# Nanobody variants against the chaperone NapD

The target is the chaperone NapD from Hyphomicrobium.

Target sequence: MRDSDRGAVVHISSAVIRCLPAAVETVRGCIEALGMAEVVHVEGNKLIVIIEGPSSGTVGDCLTQISAYEGVVSAAMVYEQVEPAESAGEEA

Starting nanobody, numbered sequentially along the chain: QVQLQESGGGLVQAGGSLRLSCAASGSTSIILATTWYRQAPGKQREWVATMFSSGRTRYASSVEGRFTLSRDNAKNTVYLQMNSLKPEDTAVYYCNLLEVYGGYWGQGTQVTVSS

Folding the sequences together gives this model.
Amino acid sequence: MRDSDRGAVVHISSAVIRCLPAAVETVRGCIEALGMAEVVHVEGNKLIVIIEGPSSGTVGDCLTQISAYEGVVSAAMVYEQVEPAESAGEEA
Amino acid sequence: QVQLQESGGGLVQAGGSLRLSCAASGSTSIILATTWYRQAPGKQREWVATMFSSGRTRYASSVEGRFTLSRDNAKNTVYLQMNSLKPEDTAVYYCNLLEVYGGYWGQGTQVTVSS
Repeated sequence: MRDSDRGAVVHISSAVIRCLPAAVETVRGCIEALGMAEVVHVEGNKLIVIIEGPSSGTVGDCLTQISAYEGVVSAAMVYEQVEPAESAGEEA
Repeated sequence: QVQLQESGGGLVQAGGSLRLSCAASGSTSIILATTWYRQAPGKQREWVATMFSSGRTRYASSVEGRFTLSRDNAKNTVYLQMNSLKPEDTAVYYCNLLEVYGGYWGQGTQVTVSS
């Protein structure tokens, strides 16, 4: 938003979602419907998710939303690869 | 442990092309994404392009239409085809591999575009 390449910064995070056994498929579907998250792997009650967004805050909001789904026990970011939000400003 | 080998950098004249490779070897968990970044001297590292495990790609606006990601899953390699290169594309290009529990960086490959 503050420079000409605002869409060039992508925050990409891995997350582990743990849920009740009966909720796994429903939670998977809800996550995939968000449009910014993708379930890459399911192992038992554990869903491995990649989340992409324009900021750490957007990714965090996504995790908060997932944690509120019925049947979700926990939703935790495991790793985040980000550029600082102001990285493009130094060139101006 | 995962090792990343970047290759394909070099010196090229403006308007030219290069293809960078990022080859992954070693034991990996689930690979989520492969990302190219670049860093010119005295500047912060800049995101260039990402290929997700699904095959979906995204590009920075400064390179869209000129750079193309592709992959060879049999070789665990992601390619960055760079066409219509400009002097401002001069940088060290880094490959980053995101897996569930961490990210891995390659050593970088120098790309120099002369006018």

All structures and outcomes below are computed predictions, and none is a laboratory measurement.

## 1. Position 33

A to S at position 33, in CDR1, is likely a large improvement on the starting design, which is the first reference. Both side chains only graze target I50, so local contacts do not explain the gain. The pose shifts: binder F52 trades target E52 for E38 and V40, binder S53 hydrogen-bonds to the backbone of target V40, and binder L32 leaves target S14. This variant becomes the reference.

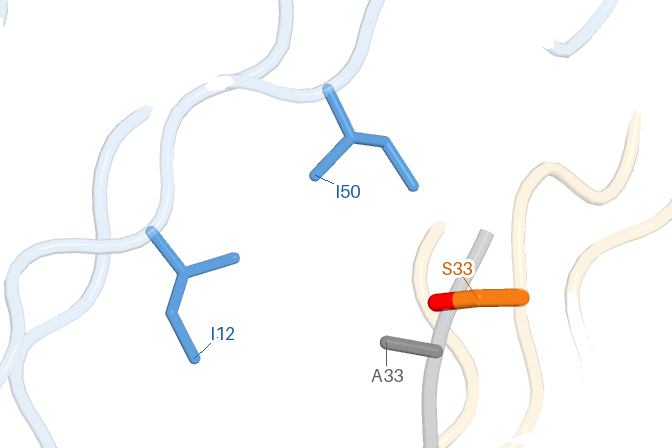
A to S at position 33, with the old side chain in gray, the new one in orange and target I12 and I50 in blue. Only one of the repeated predictions is pictured each time, with dashes for its possible hydrogen bonds; only those that persist from model to model count as bonds in the text.

## 2. Position 58

R to Y at position 58, in CDR2, is predicted to reduce affinity sharply relative to the reference. Binder R58 forms a salt bridge with target E52, whereas the variant cannot be placed reliably on the target. Tyrosine is neutral, and the lost charge pairing is a plausible cause. R58 stays.

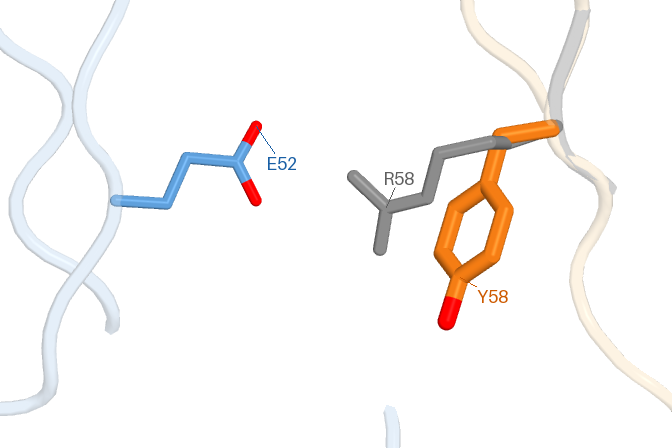
R to Y at position 58, overlaid on the earlier pose, with target E52.

## 3. Positions 30, 32 and 99

Given I to R at position 30, L to A at position 32 and E to G at position 99, the variant is expected to fall far short of the reference in binding. In the reference CDR1, I30 rests against target H41, and L32 against the hydrophobic target residues V40, I48 and I50. E99, in CDR3, only brushes target S14. No dependable binding mode emerges, perhaps because CDR1 loses nonpolar contact, although the effects cannot be separated. The reference is unchanged.

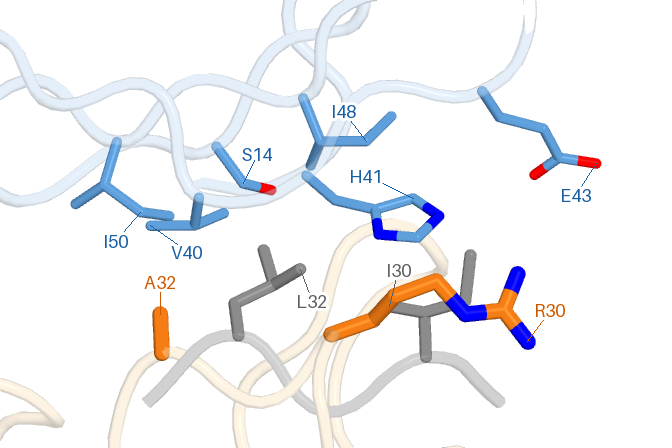
L to A at position 32 and I to R at position 30, with target V40, H41, I48 and I50.

## 4. Positions 52, 101 and 102

The variant with F to R at position 52, Y to W at position 101 and G to I at position 102 looks like a much worse binder than the reference. Binder F52, in CDR2, covers target E38, V40 and I50. In CDR3, Y101 contacts target V78 and G102 skims target Y79. The variant's placement is uncertain. A charge beside nonpolar residues or extra bulk in CDR3 could be responsible, and none of the substitutions is kept.

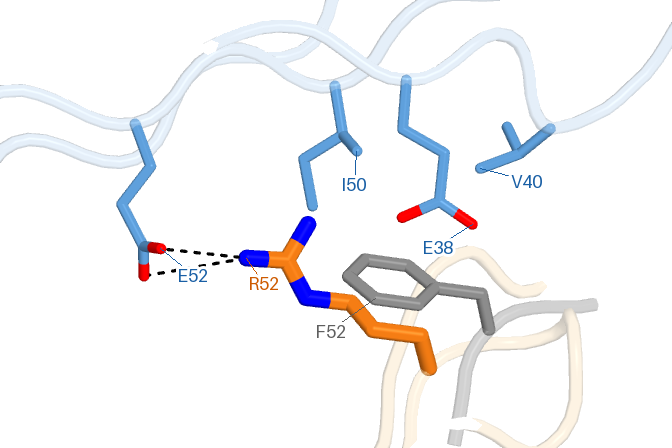
F to R at position 52, with target E38, V40, I50 and E52.

## 5. Positions 52, 96 and 102

With F to Y at position 52, N to S at position 96 and G to S at position 102, the nanobody is predicted to bind far more loosely. No reliable complex is obtained. Tyrosine adds a hydroxyl to the ring lying against target V40 and I50, and serine may be too short to keep the hydrogen bond from binder N96, in CDR3, to target Q81. The cause is unresolved, and the reference stands.

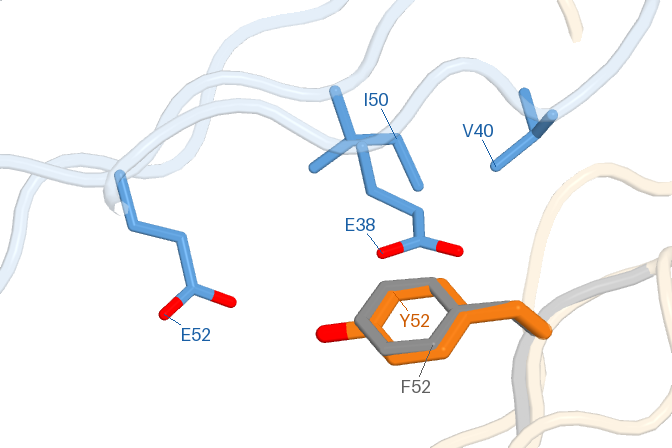
F to Y at position 52, overlaid on the earlier pose, with target E38, V40, I50 and E52.

## 6. Positions 96 and 98

N to K at position 96 with L to M at position 98 is likely an improvement. Binder K96 keeps the hydrogen bond to target Q81 and adds one to Y79. Where binder L98 met target I50 and Y79, M98 lies along I12, S13, S14, Y79 and Q81. Long, flexible side chains may reach across these strands better, though neither can be credited alone.

The pose also shifts. Binder T35 and W47 gain hydrogen bonds to target Q81 and E83, respectively, while binder Y37 and R45 lose contact with E83. Both CDR3 substitutions enter the reference.

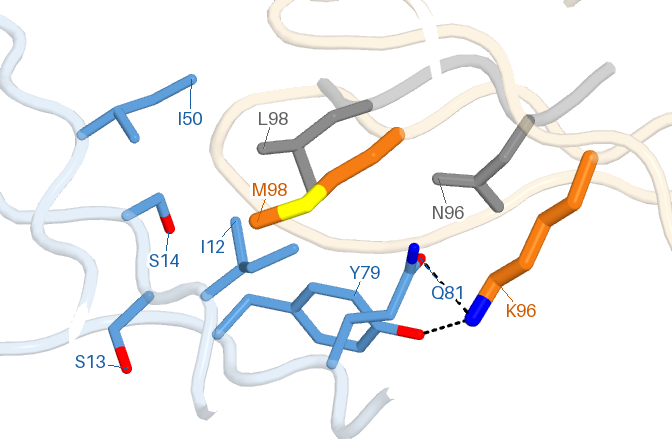
L to M at position 98 and N to K at position 96, with target I12, S13, S14, I50, Y79 and Q81.

## 7. Position 58

R to Y at position 58, compared with the updated reference, is predicted to weaken binding greatly. Binder R58 now forms salt bridges with target E52 and E83 and a hydrogen bond to the backbone of P84. Tyrosine again leaves the complex poorly defined. The same result in two backgrounds suggests that this acidic patch favors a positive partner, and R58 is retained.

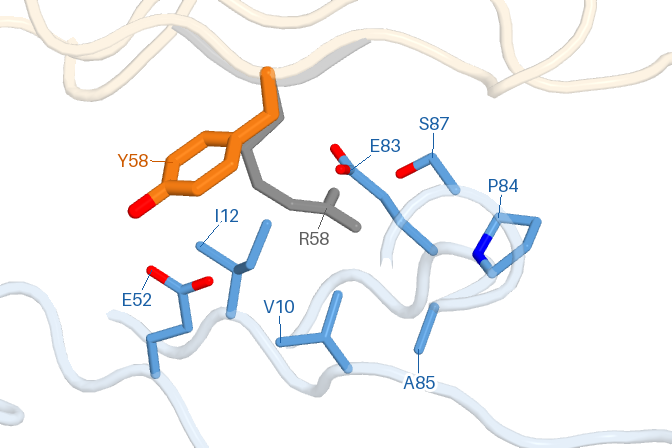
R to Y at position 58, overlaid on the earlier pose, with target E52, E83 and P84.

## 8. Positions 101 and 102

Given Y to I at position 101 and G to I at position 102, the variant is expected to bind far less well than the reference. Binder Y101 leans on target V78 and G102 lies lightly against Y79, but the variant has no trustworthy placement. Adjacent β-branched residues may restrict the shape of CDR3. Both are discarded.

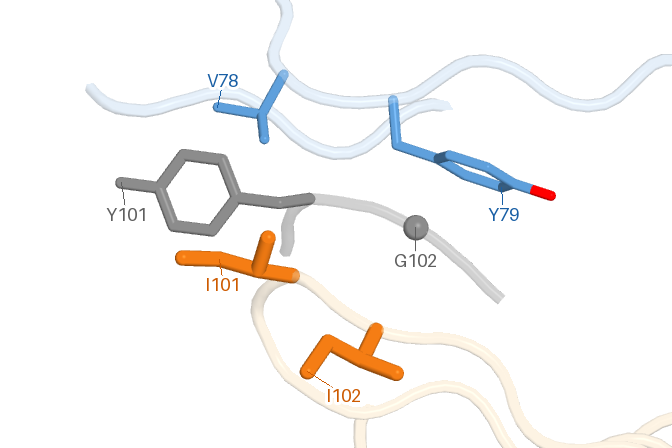
Y to I at position 101 and G to I at position 102, with target V78 and Y79.

## 9. Position 102

The variant with G to Q at position 102 looks like neither a better nor a worse binder than the reference. Glutamine, like glycine, makes only marginal contact with target Y79. The position therefore seems able to accept a longer polar side chain. The reference keeps G102.

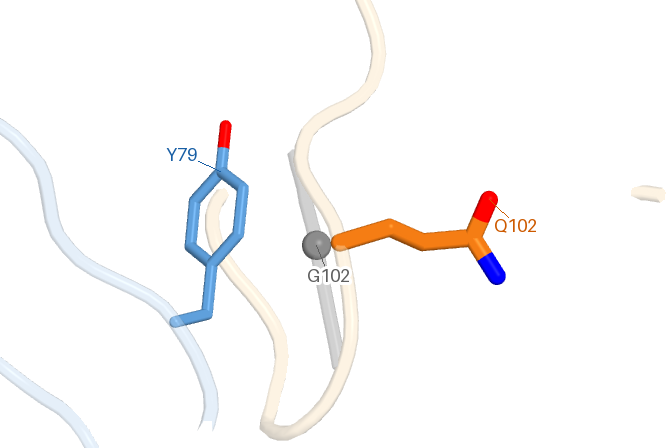
G to Q at position 102, with target Y79.

## 10. Position 98

Once M to A at position 98 is introduced, the nanobody is expected to bind much more weakly. A methyl group cannot span target I12, S13, S14, Y79 and Q81 as methionine does, and no convincing complex remains. This isolated substitution points to binder M98 as an anchor, and it stays.

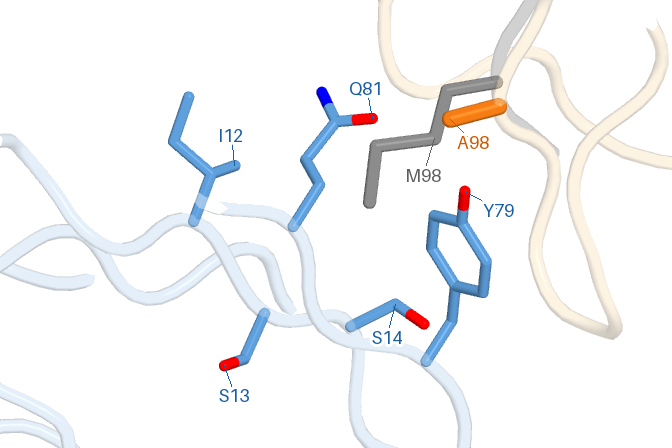
M to A at position 98, with target I12, S13, S14, Y79 and Q81.

## 11. Position 52

F to I at position 52 is likely an improvement. Binder F52 contacts target I12 and I50, whereas I52 contacts target I50 and E52. Binder I30 and S53 also settle against target V40, and binder R58 against target V10. A smaller side chain that is still hydrophobic may let its neighbors approach more closely. This variant becomes the reference.

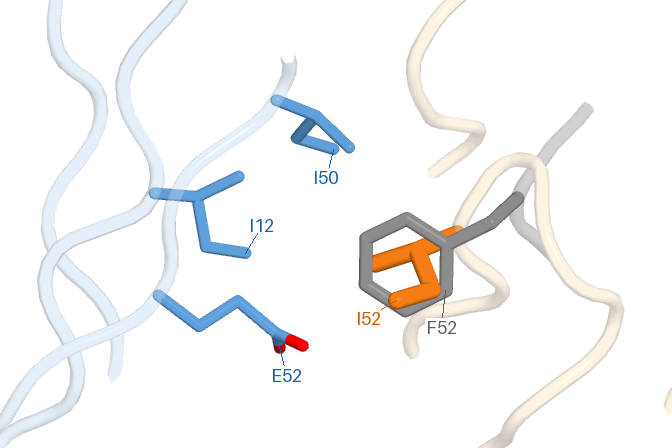
F to I at position 52, with target I12, I50 and E52.

## 12. Positions 30, 101 and 103

Combining I to L at position 30, Y to L at position 101 and G to L at position 103 is predicted to reduce affinity substantially. Binder L30 keeps target H41 but loses V40, and binder L101 gives up target V78. Binder L32 also trades target S14 and V40 for I48. Gains such as closer contact between binder L103 and target Y79, and a salt bridge from binder R56 to target E38, apparently do not compensate. The reference is unchanged.

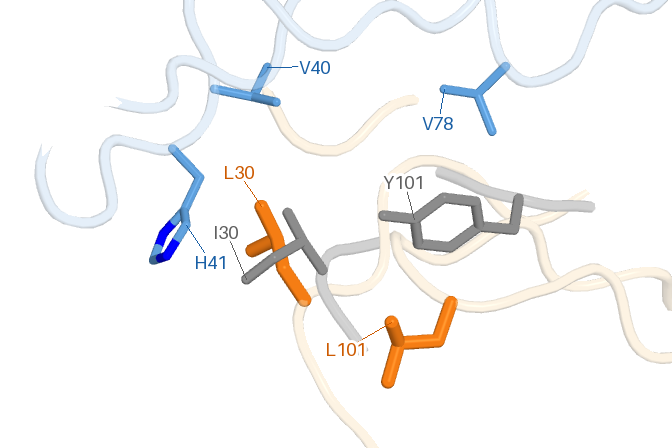
I to L at position 30 and Y to L at position 101, with target V40, H41 and V78.

## 13. Positions 32 and 50

Given L to F at position 32 and T to V at position 50, the variant is expected to fall well below the reference in binding. Binder L32 fits against target S14 and V40, and binder T50, in CDR2, hydrogen-bonds to target E83. The variant's binding mode is unresolved. Phenylalanine may crowd its site, and valine resembles threonine in shape but lacks the hydroxyl. Neither is kept.

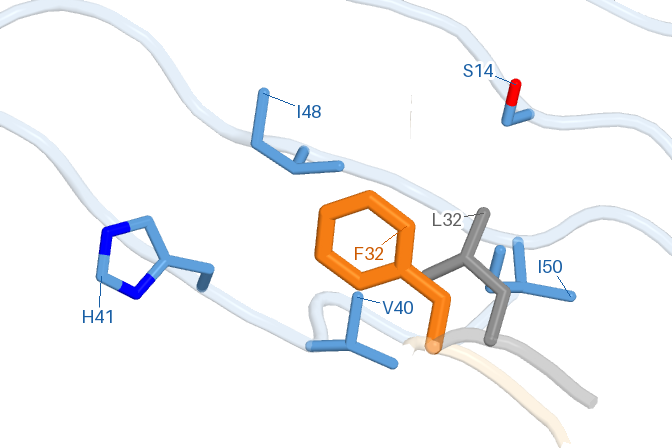
L to F at position 32, with target S14, V40, H41, I48 and I50.

## 14. Positions 50 and 59

The variant with T to I at position 50 and Y to I at position 59 looks like a far poorer binder than the reference. The new isoleucine at 50 cannot hydrogen-bond to target E83, and the backbone hydrogen bond between binder Y59 and target S87 disappears. Binder S53 also loses target E38 and V40. Weakened polar anchoring of CDR2 is a plausible explanation, and the reference stands.

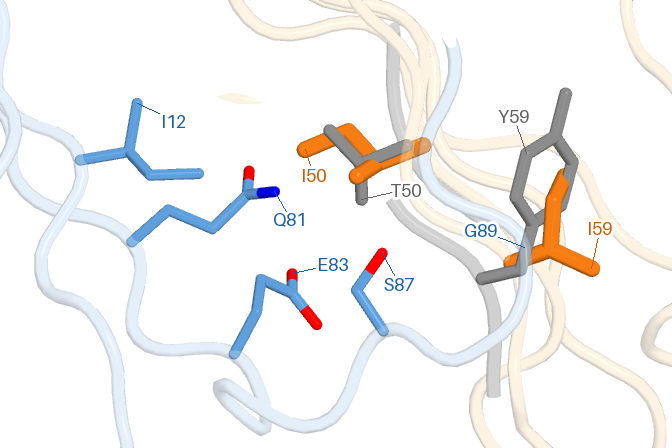
T to I at position 50 and Y to I at position 59, with target I12, Q81, E83 and S87.

## 15. Positions 53, 96 and 101

With S to G at position 53, K to N at position 96 and Y to G at position 101, the nanobody is predicted to bind more loosely. Each side chain is shortened. Binder G53 loses the hydrogen bond to target E38, N96 loses those to target Y79 and Q81, and G101 retains little contact with target V78. Binder S54 picks up E38 and V100 picks up V78, which may soften the loss. The variant is set aside.

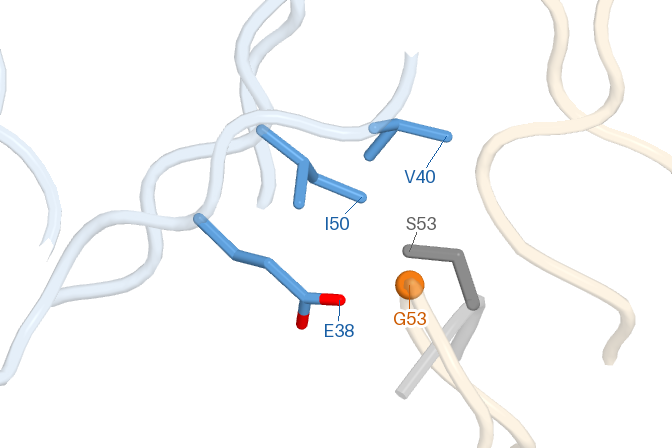
S to G at position 53, with target E38, V40 and I50.

## 16. Positions 50 and 101

T to H at position 50 with Y to I at position 101 is likely a large setback. Binder H50 still hydrogen-bonds to target E83 and now meets I12, while binder I101 still contacts target V78, so local contacts explain little. Elsewhere, binder I30 leaves target V40, and binder S54 replaces S53 at target E38. Keeping the bond to E83 is evidently not sufficient, and the reference is retained.

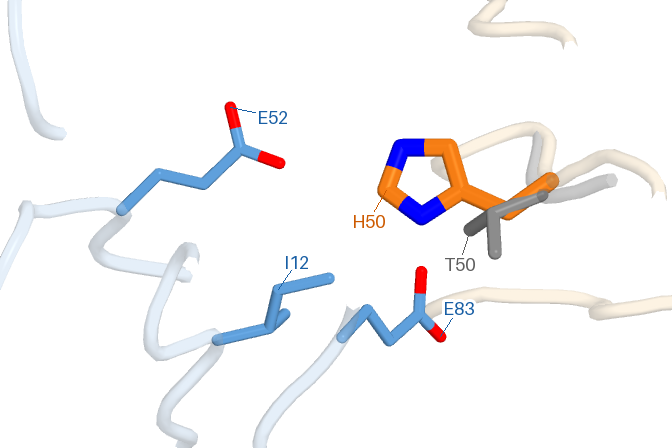
T to H at position 50, with target I12, E52 and E83.

## 17. Positions 33, 99 and 102

Combining S to A at position 33, E to T at position 99 and G to Q at position 102 is predicted to enhance affinity relative to the reference. Binder A33 has no persistent target contact, and T99 and Q102 remain as peripheral as their predecessors. The gains arise nearby: binder V100 meets target V78, and the backbone of binder G103 hydrogen-bonds to target Y79.

Removing a negative charge near an acidic target may help, but the contribution of E to T is not isolated. Serine at 33, beneficial earlier, appears dispensable in this background. All three substitutions are adopted.

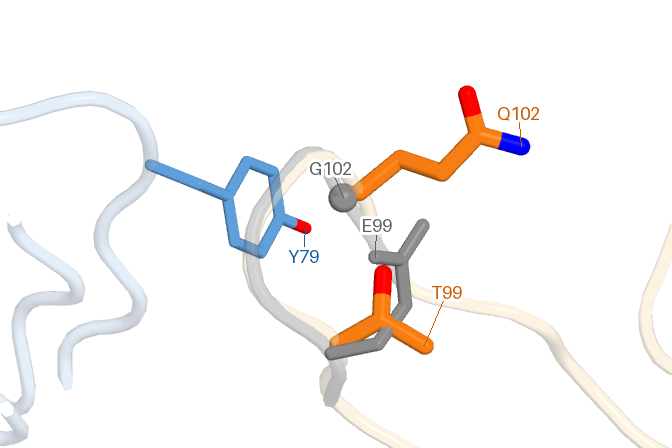
E to T at position 99 and G to Q at position 102, with target Y79.

## Final design and preferences of the target

Variant 17 is the best overall and is predicted to bind far better than the start, with a confidently modelled interface. It differs from the start at I52, K96, M98, T99 and Q102.

Final sequence: QVQLQESGGGLVQAGGSLRLSCAASGSTSIILATTWYRQAPGKQREWVATMISSGRTRYASSVEGRFTLSRDNAKNTVYLQMNSLKPEDTAVYYCKLMTVYQGYWGQGTQVTVSS

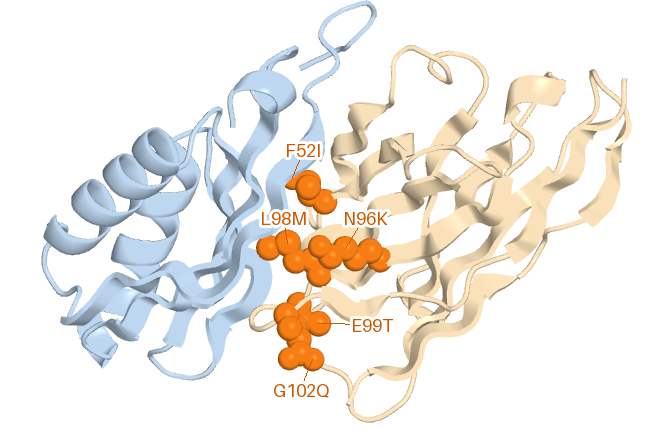
The whole final complex, with the target in pale blue, the binder in pale orange and side chains that differ from the start as orange spheres.

The predictions favor a long, flexible hydrophobic residue at binder position 98, spanning target I12 to S14, Y79 and Q81. Beside it, they favor binder K96, hydrogen-bonded to target Y79 and Q81. Isoleucine is preferred to phenylalanine at position 52, against target I50. Around this core, binder I30 and L32 cover target V40, and binder V100 and Y101 cover target V78.

The target's acidic residues favor positive or hydrogen-bonding partners: binder R58, T50 and W47 for E83, R56 for E52, and S53 for E38. Position 102 makes little contact and accepts glycine or glutamine.

The clearest changes to avoid are tyrosine at 58 and alanine at 98. Every variant altering binder I30, L32, T50 or Y101 is also predicted to bind worse, but each carries other substitutions, so the case for preserving those residues is less direct.